Reading a minibinder's interface with a Roseobacteraceae peptidase S1

The starting design was a helical minibinder of 64 residues that lay with its first and third helices against peptidase S1 from Roseobacteraceae. The structures and binding outcomes here were all computed, with no affinity measurements behind them.

Target sequence (possibly one domain of the protein): MMRRVIPCLLALAWPLAGGIGPALACPDPRAVPARWEAATGRDLWSPAVFPVEAGGDTLLSRCGVGGRGHVRSPPDFLFDLSRMGRYDRLHVRSNADCDTVLLLRDPAGRWHFDDDSGTGRTASLSLADPADGAYAIWVGTYRGRPCRARLTLETF

Starting binder sequence: QRYDEYLERKYMDLKRDLFEGDFYNRDFERRLREFENEIDPDSEFYYRYKLLKDFFEDYLRRQQ

Co-folded model of the target and the binder:
């Protein structure tokens, strides 16, 4: 007499409830970033350039953070910036042969977005009086196709 | 390769002089125009040039 072990069915009910949130596709600044970097304002005085594949499937217009185009849910970068108080500006820009979009969450939790659909080459953000802390950055594309890009950070 | 290194050096010299050095306004303006003439308007160096030009114009406004 073999009892069919049917109890495996009960284990399935839970994972589904916890795995997918209503904003699962939206930018998540607390997700593990693809790349983590630490730098000082002085380190960024010379433009710091980071290769990145711009892309993602998250449509920003539905996420309530402002902006258009597509990003990944996790940040492409998290920059832990320190000693920024001596600088008037932090400039963040992306360059590619495609229409990139740039989304940034600053240490105060404010969202910044730029797309440069007029040129199709560069998105840029200029942050006044940059604070120390975590800067989460997404480099996306307007149409959702992946594209090789370069992200540049520079203090002034 | 030489093109990028050369332009990076010129950019950093201009940036250092604007923020940390002394300069005559007309001489700095001429150096900015010379730098603009050497760069591709579709390149990253054009964005760098525009940033320095904006800072220089702010500097002039504060002096005048």
């Amino acid at each position: 007499m073999m009892r069919r072990v049917i109890p495996c069915l009960l284990a399935l009910a839970w994972p589904l409830a916890g795995g997918i949130g209503p904003a699962l596709a939206c930018p998540d600044p607390r997700a593990v970033p693809a790349r983590w970097e630490a730098a000082t304002g002085r380190d960024l005085w010379s433009p710091a350039v980071f290769p990145v594949e711009a892309g993602g499937d998250t449509l920003l217009s539905r996420c309530g953070v402002g902006g258009r185009g597509h990003v990944r849910s996790p940040p492409d970068f998290l920059f832990d910036l320190s000693r920024m108080g001596r600088y008037d500006r932090l400039h963040v820009r992306s360059n590619a042969d495609c229409d990139t979009v740039l989304l940034l969450r600053d240490p105060a939790g404010r969202w910044h977005f730029d797309d440069d659909s007029g040129t199709g080459r560069t998105a840029s953000l200029s942050l006044a009086d940059p604070a120390d802390g975590a800067y989460a950055i997404w480099v996306g594309t307007y149409r959702g196709r992946p594209c090789r890009a370069r992200l540049t950070l520079e203090t002034f | 390769q030489r093109y990028d290194e050369y332009l990076e050096r010129k950019y950093m010299d201009l940036k250092r002089d604007l923020f940390e050095g002394d300069f005559y306004n007309r001489d700095f303006e001429r150096r900015l125009r010379e730098f603009e003439n050497e760069i591709d308007p579709d390149s990253e160096f054009y964005y760098r040039y525009k940033l320095l030009k904006d800072f220089f114009e702010d500097y002039l406004r504060r002096q005048q």

On the binder's first helix, Tyr11 rested on target Pro47 and hydrogen-bonded to Glu154, Met12 lay against target Trp45 and Ser46, and Phe19 met target Trp45 and Phe156. Binder Lys15 ran alongside those same aromatic rings, hydrogen-bonded to the backbone of target Trp45 and Thr155, and formed a salt bridge with target Glu154.

The third helix mostly faced the target's strands. Binder Glu44 paired with target Arg93, binder Tyr47 leaned on target Thr122, and binder Arg48 touched target Pro47 near Arg93. Further along, binder Leu51 met target His91 and Phe156, and binder Phe55 met target Arg89 and Phe156.

Every mutation below was made in the binder. Each design was built on the best one so far, which I call the template, and compared with it.

The binder bearing serine in place of Glu8, aspartate in place of Tyr24 and glutamate in place of Asp58 was predicted to engage the target more tightly than the starting design. None of these positions made lasting contact with the target before or after, so the contacts did not explain the gain. All three mutations went into the template.

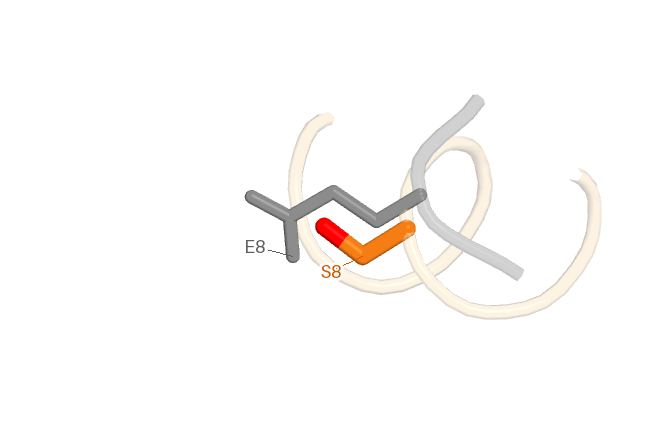
Serine in place of binder Glu8, with the old side chain gray and the new one orange; target residues, blue in these close-ups, are too distant to appear here. Each close-up shows one of several predicted models, with close polar atoms joined by dashes; some don't hold up in repeat predictions, and the text doesn't count them.

Phenylalanine in place of Met12, methionine in place of Phe19 and phenylalanine in place of Tyr46 rendered the binder less sticky in the prediction. Phe12 kept the contacts with target Trp45 and Ser46 and added Pro47, while binder Tyr11 lost its hold on that proline. Met19 kept the old aromatic partners, Phe46 gave up a faint touch on target Thr119, and binder Glu58 gained a salt bridge to target Arg89. The ring at 12 may have crowded Tyr11, but no single mutation could be blamed, and none was kept.

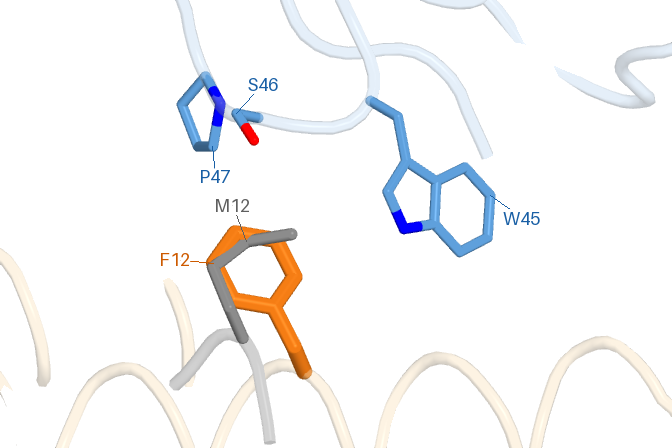
Phenylalanine in place of binder Met12, beside target Trp45, Ser46 and Pro47.

With proline in place of Asp40 and glutamine in place of Arg48, the modelled complex formed more readily. Arg48 had held a positive charge near target Arg93, whereas neutral Gln48 only grazed that arginine and Pro47. Binder Glu44 traded its salt bridge with target Arg93 for one with Arg150 and settled against Asn95. Relief of charge repulsion was a plausible cause, though Pro40, in a loop clear of the target, may have contributed. Both mutations were carried forward.

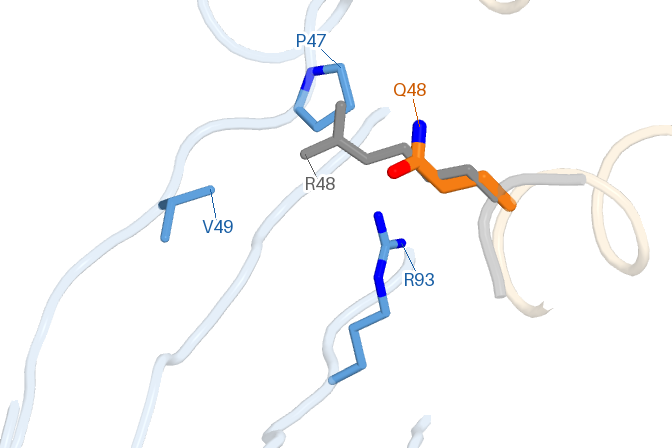
Glutamine in place of binder Arg48, with target Pro47, Val49 and Arg93.

Judged against the template, the design with threonine in place of Ser8, lysine in place of Tyr59 and alanine in place of Gln63 had a looser predicted hold. Neither the old nor the new side chains stayed in touch with the target, leaving no evident cause at the interface. The template stood.

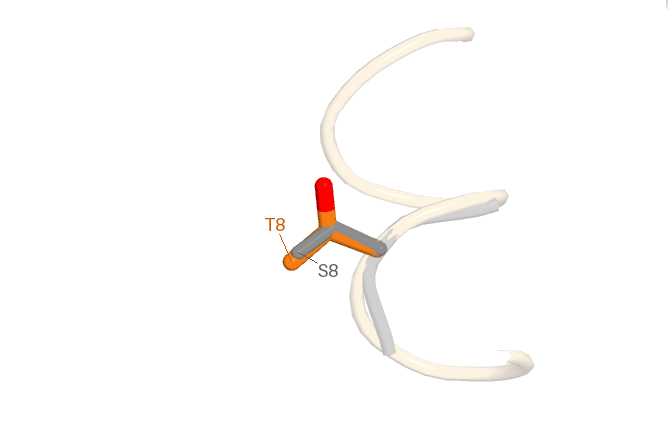
Threonine in place of binder Ser8, with no target residue near enough to draw.

With arginine in place of Leu60, the computed affinity seemed about the same as the template's. This third-helix position was clear of the target with either side chain, so the added charge had no partner there. It was not adopted.

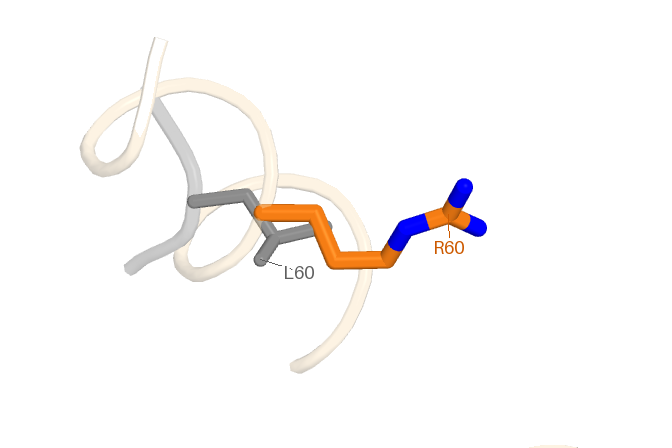
Arginine in place of binder Leu60, with no target residue in range.

The binder bearing isoleucine in place of Phe19 was expected to engage the target about as tightly as the template. Isoleucine still nestled against target Trp45 and Phe156, suggesting that a nonaromatic hydrophobe could serve here. New contacts from binder Tyr47 to target Asn95 and from binder Glu58 to target Arg89 brought no net benefit. Phe19 stayed.

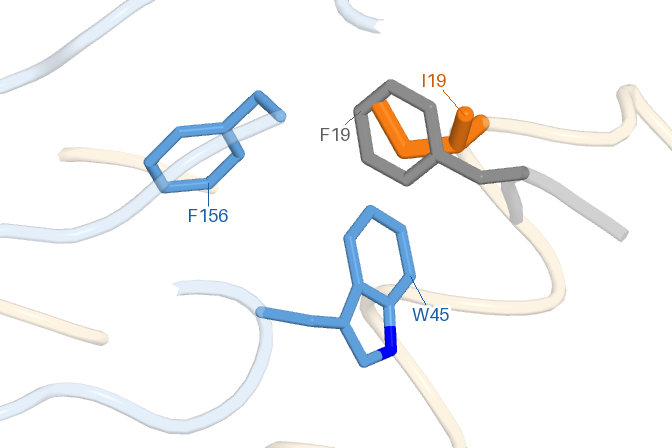
Isoleucine in place of binder Phe19, next to target Trp45 and Phe156.

Proline in place of Tyr47 left the modelled binder about as sticky as before. In the template, the tyrosine had spread over target His91, Arg93 and Thr122 and hydrogen-bonded to Ser124, while proline merely brushed Asn95, Thr119 and Thr122. Fresh packing of binder Glu44 on target Arg150 and binder Tyr46 on target Thr119 perhaps compensated. Tyr47 was retained, although its many contacts apparently overstated its importance.

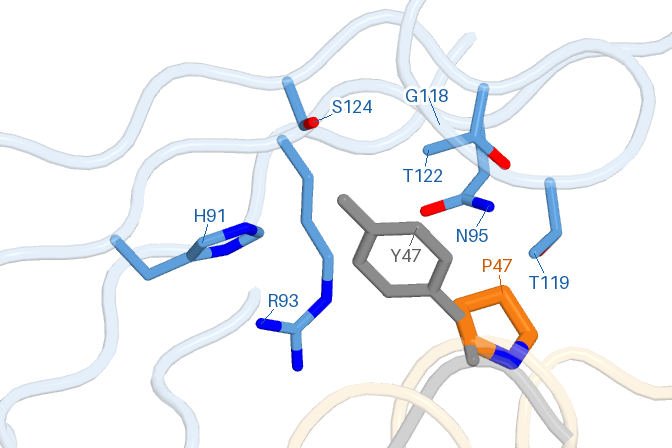
Proline in place of binder Tyr47, among target His91, Arg93, Asn95, Gly118, Thr119, Thr122 and Ser124.

With tyrosine in place of Glu20, proline in place of Leu52 and tryptophan in place of Phe55, the complex was predicted to form less readily. Tyr20 made fuller contact with target Trp45, but Pro52 lost a light touch on target Phe156, and Trp55 kept Phe156 while losing Arg89. The whole binder shifted, moving its Leu51 off target Phe156 and onto Arg93, and its Glu44 off target Asn95 and into a backbone hydrogen bond with Arg150. A proline distorting the helix or an oversized ring could have been responsible. All three were dropped.

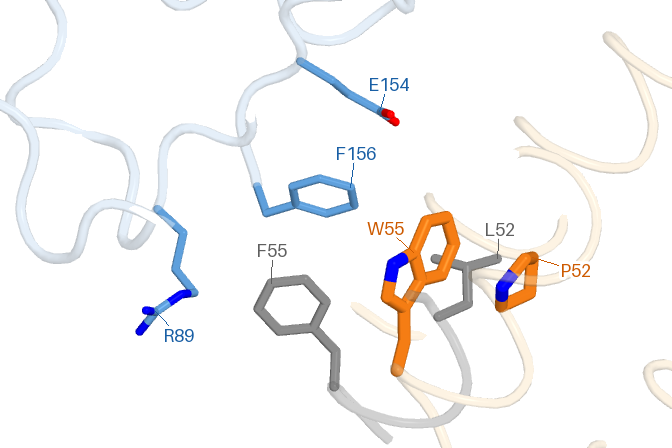
Tryptophan in place of binder Phe55 and proline in place of Leu52, near target Arg89, Glu154 and Phe156.

Against the template, the design with aspartate in place of Gln1 had a computed hold that was neither firmer nor looser. The tip of the chain made no persistent target contact either way, and the template went unchanged.

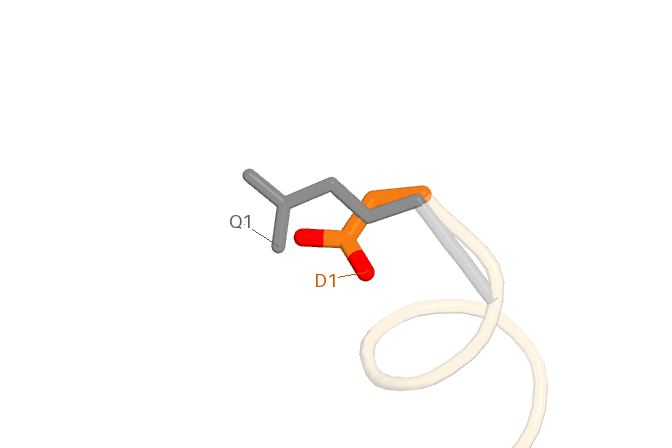
Aspartate in place of binder Gln1, with no target residue close by.

With glutamate in place of Lys15, the predicted affinity was far lower, and no reliable binding arrangement emerged. The lysine had offered a hydrocarbon stem to target Trp45 and Phe156, and a positive tip to target Glu154 and the backbone of Trp45 and Thr155. Glutamate could not donate those hydrogen bonds and would probably repel Glu154. Lys15 stayed.

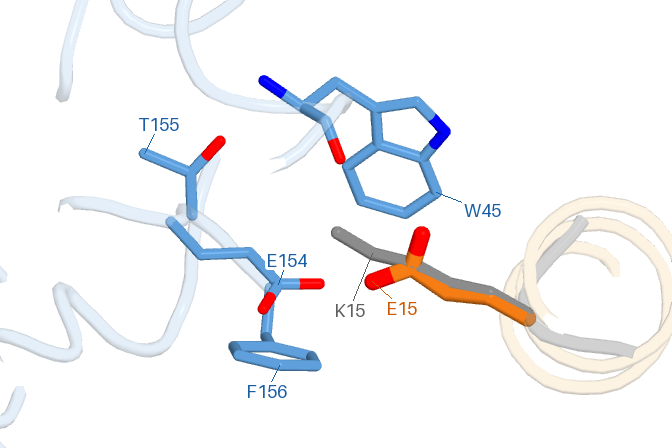
Glutamate in place of binder Lys15, overlaid on the template's pose, with target Trp45, Glu154, Thr155 and Phe156.

The binder bearing leucine in place of Lys15 and aspartate in place of Tyr47 was modelled as engaging the target far less tightly, without a trustworthy placement. Leucine could supply hydrophobic surface but neither the charge nor the hydrogen bonds. Since position 47 had tolerated proline, losing the lysine was the likelier cause, though the aspartate was not tested alone. Neither was kept.

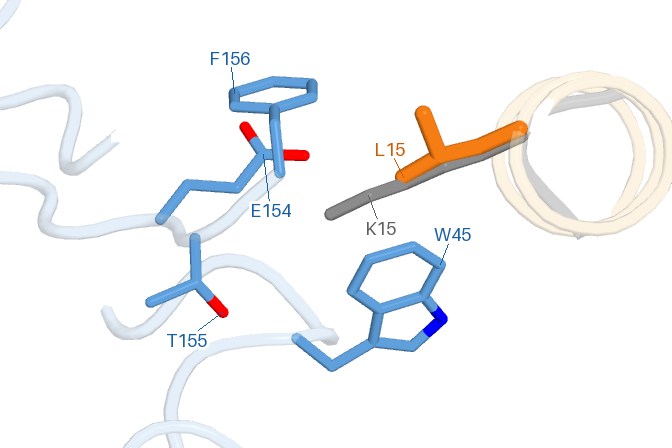
Leucine in place of binder Lys15, overlaid on the template's pose, with target Trp45, Glu154, Thr155 and Phe156.

Serine in place of Leu51 made the binder stickier in the prediction. Leucine had lain against target His91 and Phe156, and serine kept only Phe156. Binder Phe55 now reached target His91, and binder Tyr47 reached target Asn95. The smaller side chain may have let its aromatic neighbours settle more closely onto the strands. Ser51 joined the template.

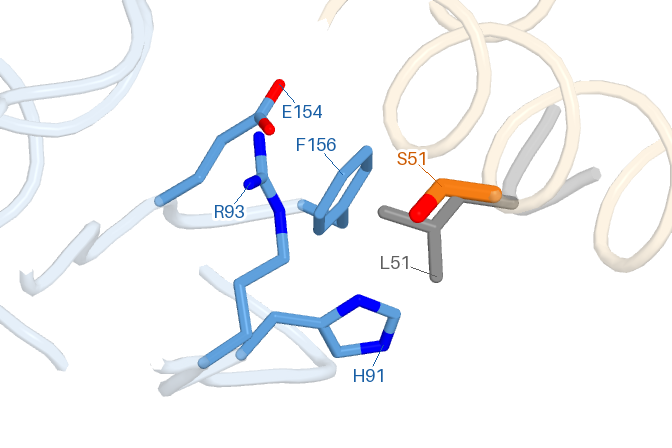
Serine in place of binder Leu51, with target His91, Arg93, Glu154 and Phe156.

With leucine in place of Phe55, the computed complex formed less readily. The phenyl ring had spanned target Arg89, His91 and Phe156, but leucine reached only Phe156. A flat aromatic face probably suited these planar side chains better, and Phe55 remained.

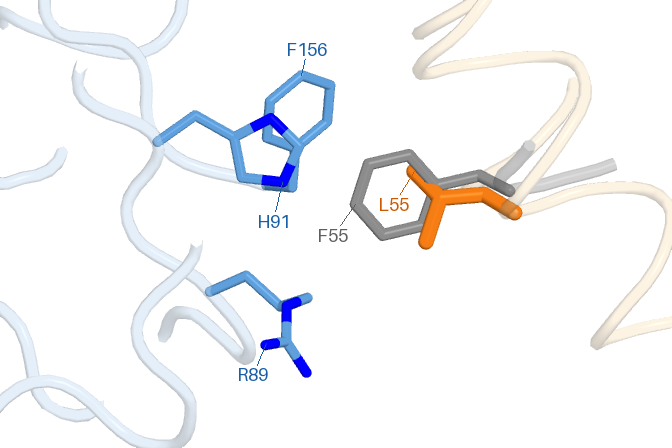
Leucine in place of binder Phe55, facing target Arg89, His91 and Phe156.

Compared with the template, the design with lysine in place of Gln48 had a much looser predicted hold. Lysine pressed on target Pro47 more than glutamine had, but it returned a positive charge to the vicinity of target Arg93. This single mutation supported the idea that repulsion had also handicapped the original arginine. Gln48 was kept.

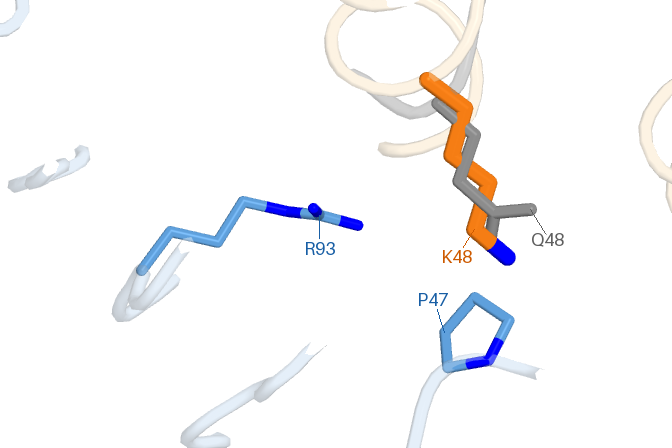
Lysine in place of binder Gln48, near target Pro47 and Arg93.

With arginine in place of Lys15, histidine in place of Tyr47 and asparagine in place of Phe55, the expected affinity was far lower, and the binder could not be placed with confidence. Arginine preserved the charge, but its broader tip may not have fitted between target Trp45 and Glu154. The tyrosine and phenylalanine that covered the target's strands had gone too, so the causes could not be separated. The template stood.

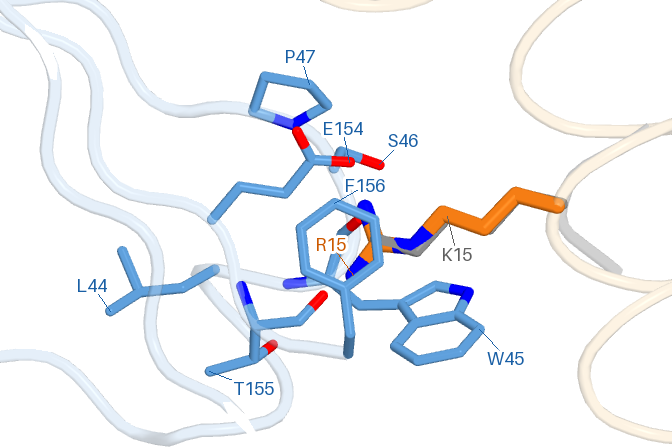
Arginine in place of binder Lys15, overlaid on the template's pose, with target Leu44, Trp45, Ser46, Pro47, Glu154, Thr155 and Phe156.

The binder bearing glutamine in place of Met12 was predicted to engage the target less tightly than the template. Methionine had sat snugly against target Trp45 and Ser46, whereas the similarly sized but polar glutamine only skimmed them and Pro47. Binder Gln48 moved onto target Pro47, and binder Glu44 left target Asn95. The spot seemed to favor a flexible, nonpolar side chain, and Met12 stayed.

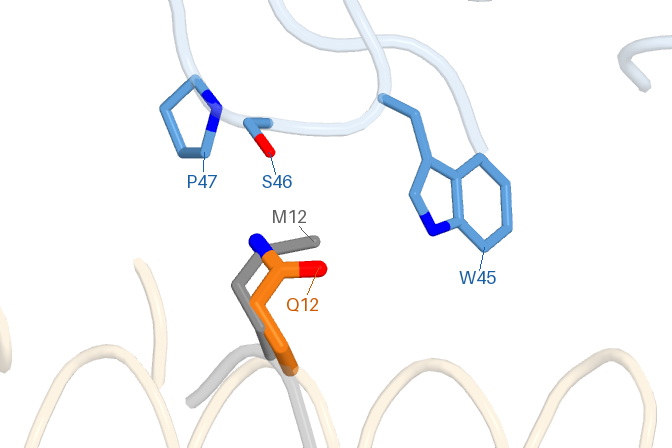
Glutamine in place of binder Met12, beside target Trp45, Ser46 and Pro47.

Arginine in place of Lys15, leucine in place of Gln48 and valine in place of Leu52 rendered the modelled binder far less sticky, with no dependable pose. Gln48 had only grazed target Pro47 and Arg93, and Leu52 only target Phe156, so suspicion fell mainly on losing the lysine's network. Arginine was never tested alone, however, so that remained an inference. None was adopted.

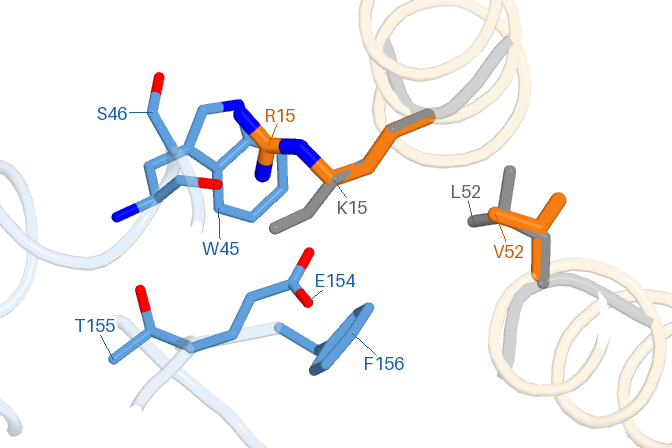
Arginine in place of binder Lys15 and valine in place of Leu52, overlaid on the template's pose, with target Trp45, Ser46, Glu154, Thr155 and Phe156.

With threonine in place of Glu20 and aspartate in place of Glu44, the complex was computed to form about as readily. In this template, Glu44 had paired with both target Arg93 and Arg150 and lain against Asn95 and Arg150. The shorter aspartate kept just the Arg150 salt bridge, which apparently sufficed, and Thr20 gave up only a faint contact with target Trp45. The template was not replaced.

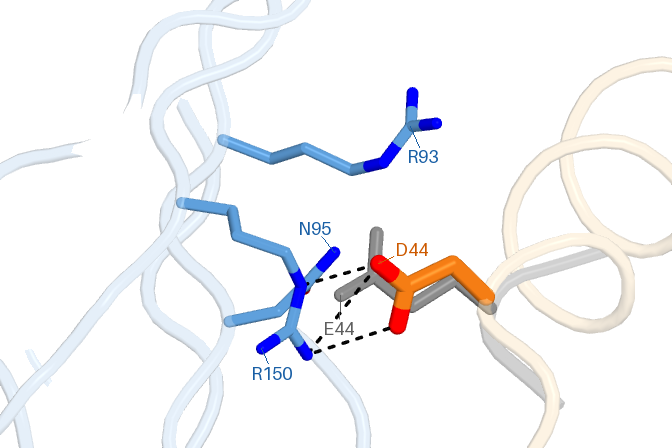
Aspartate in place of binder Glu44, with target Arg93, Asn95 and Arg150.

The best design overall was therefore the template carrying Ser8, Asp24, Pro40, Gln48, Ser51 and Glu58. It was predicted to bind far better than the starting design, with a confidently modelled interface.

Its sequence: QRYDEYLSRKYMDLKRDLFEGDFDNRDFERRLREFENEIPPDSEFYYQYKSLKDFFEEYLRRQQ

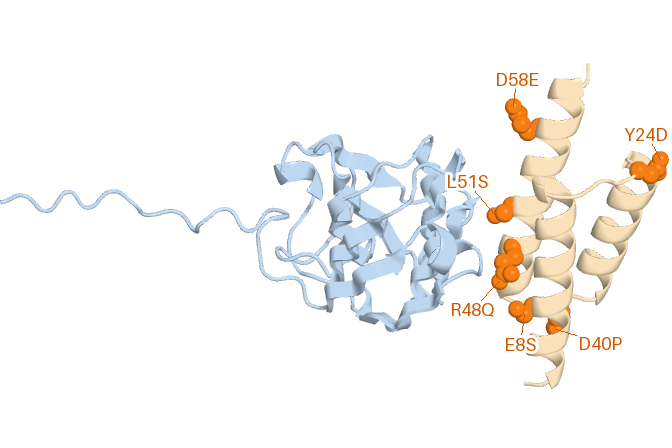
The whole final complex, with the target pale blue, the binder pale orange and the side chains that differ from the start as orange spheres.

For this target, the predictions favored above all a lysine at binder position 15, lying against target Trp45 and Phe156 and pairing with Glu154; every design without it lost a credible pose. Around it they favored methionine at 12 and a hydrophobe such as phenylalanine or isoleucine at 19. Binder Tyr11 also sat in this patch, on target Pro47 and Glu154, but was never varied.

On the third helix, they favored phenylalanine at 55 across target Arg89, His91 and Phe156, a small serine at 51, and neutral glutamine at 48. An acid at 44 paired with target Arg150 at either length, and position 47 tolerated losing its ring. The clearest things to avoid were a negative charge at 15, a positive charge at 48 beside target Arg93, a polar glutamine at 12, and leucine instead of the ring at 55.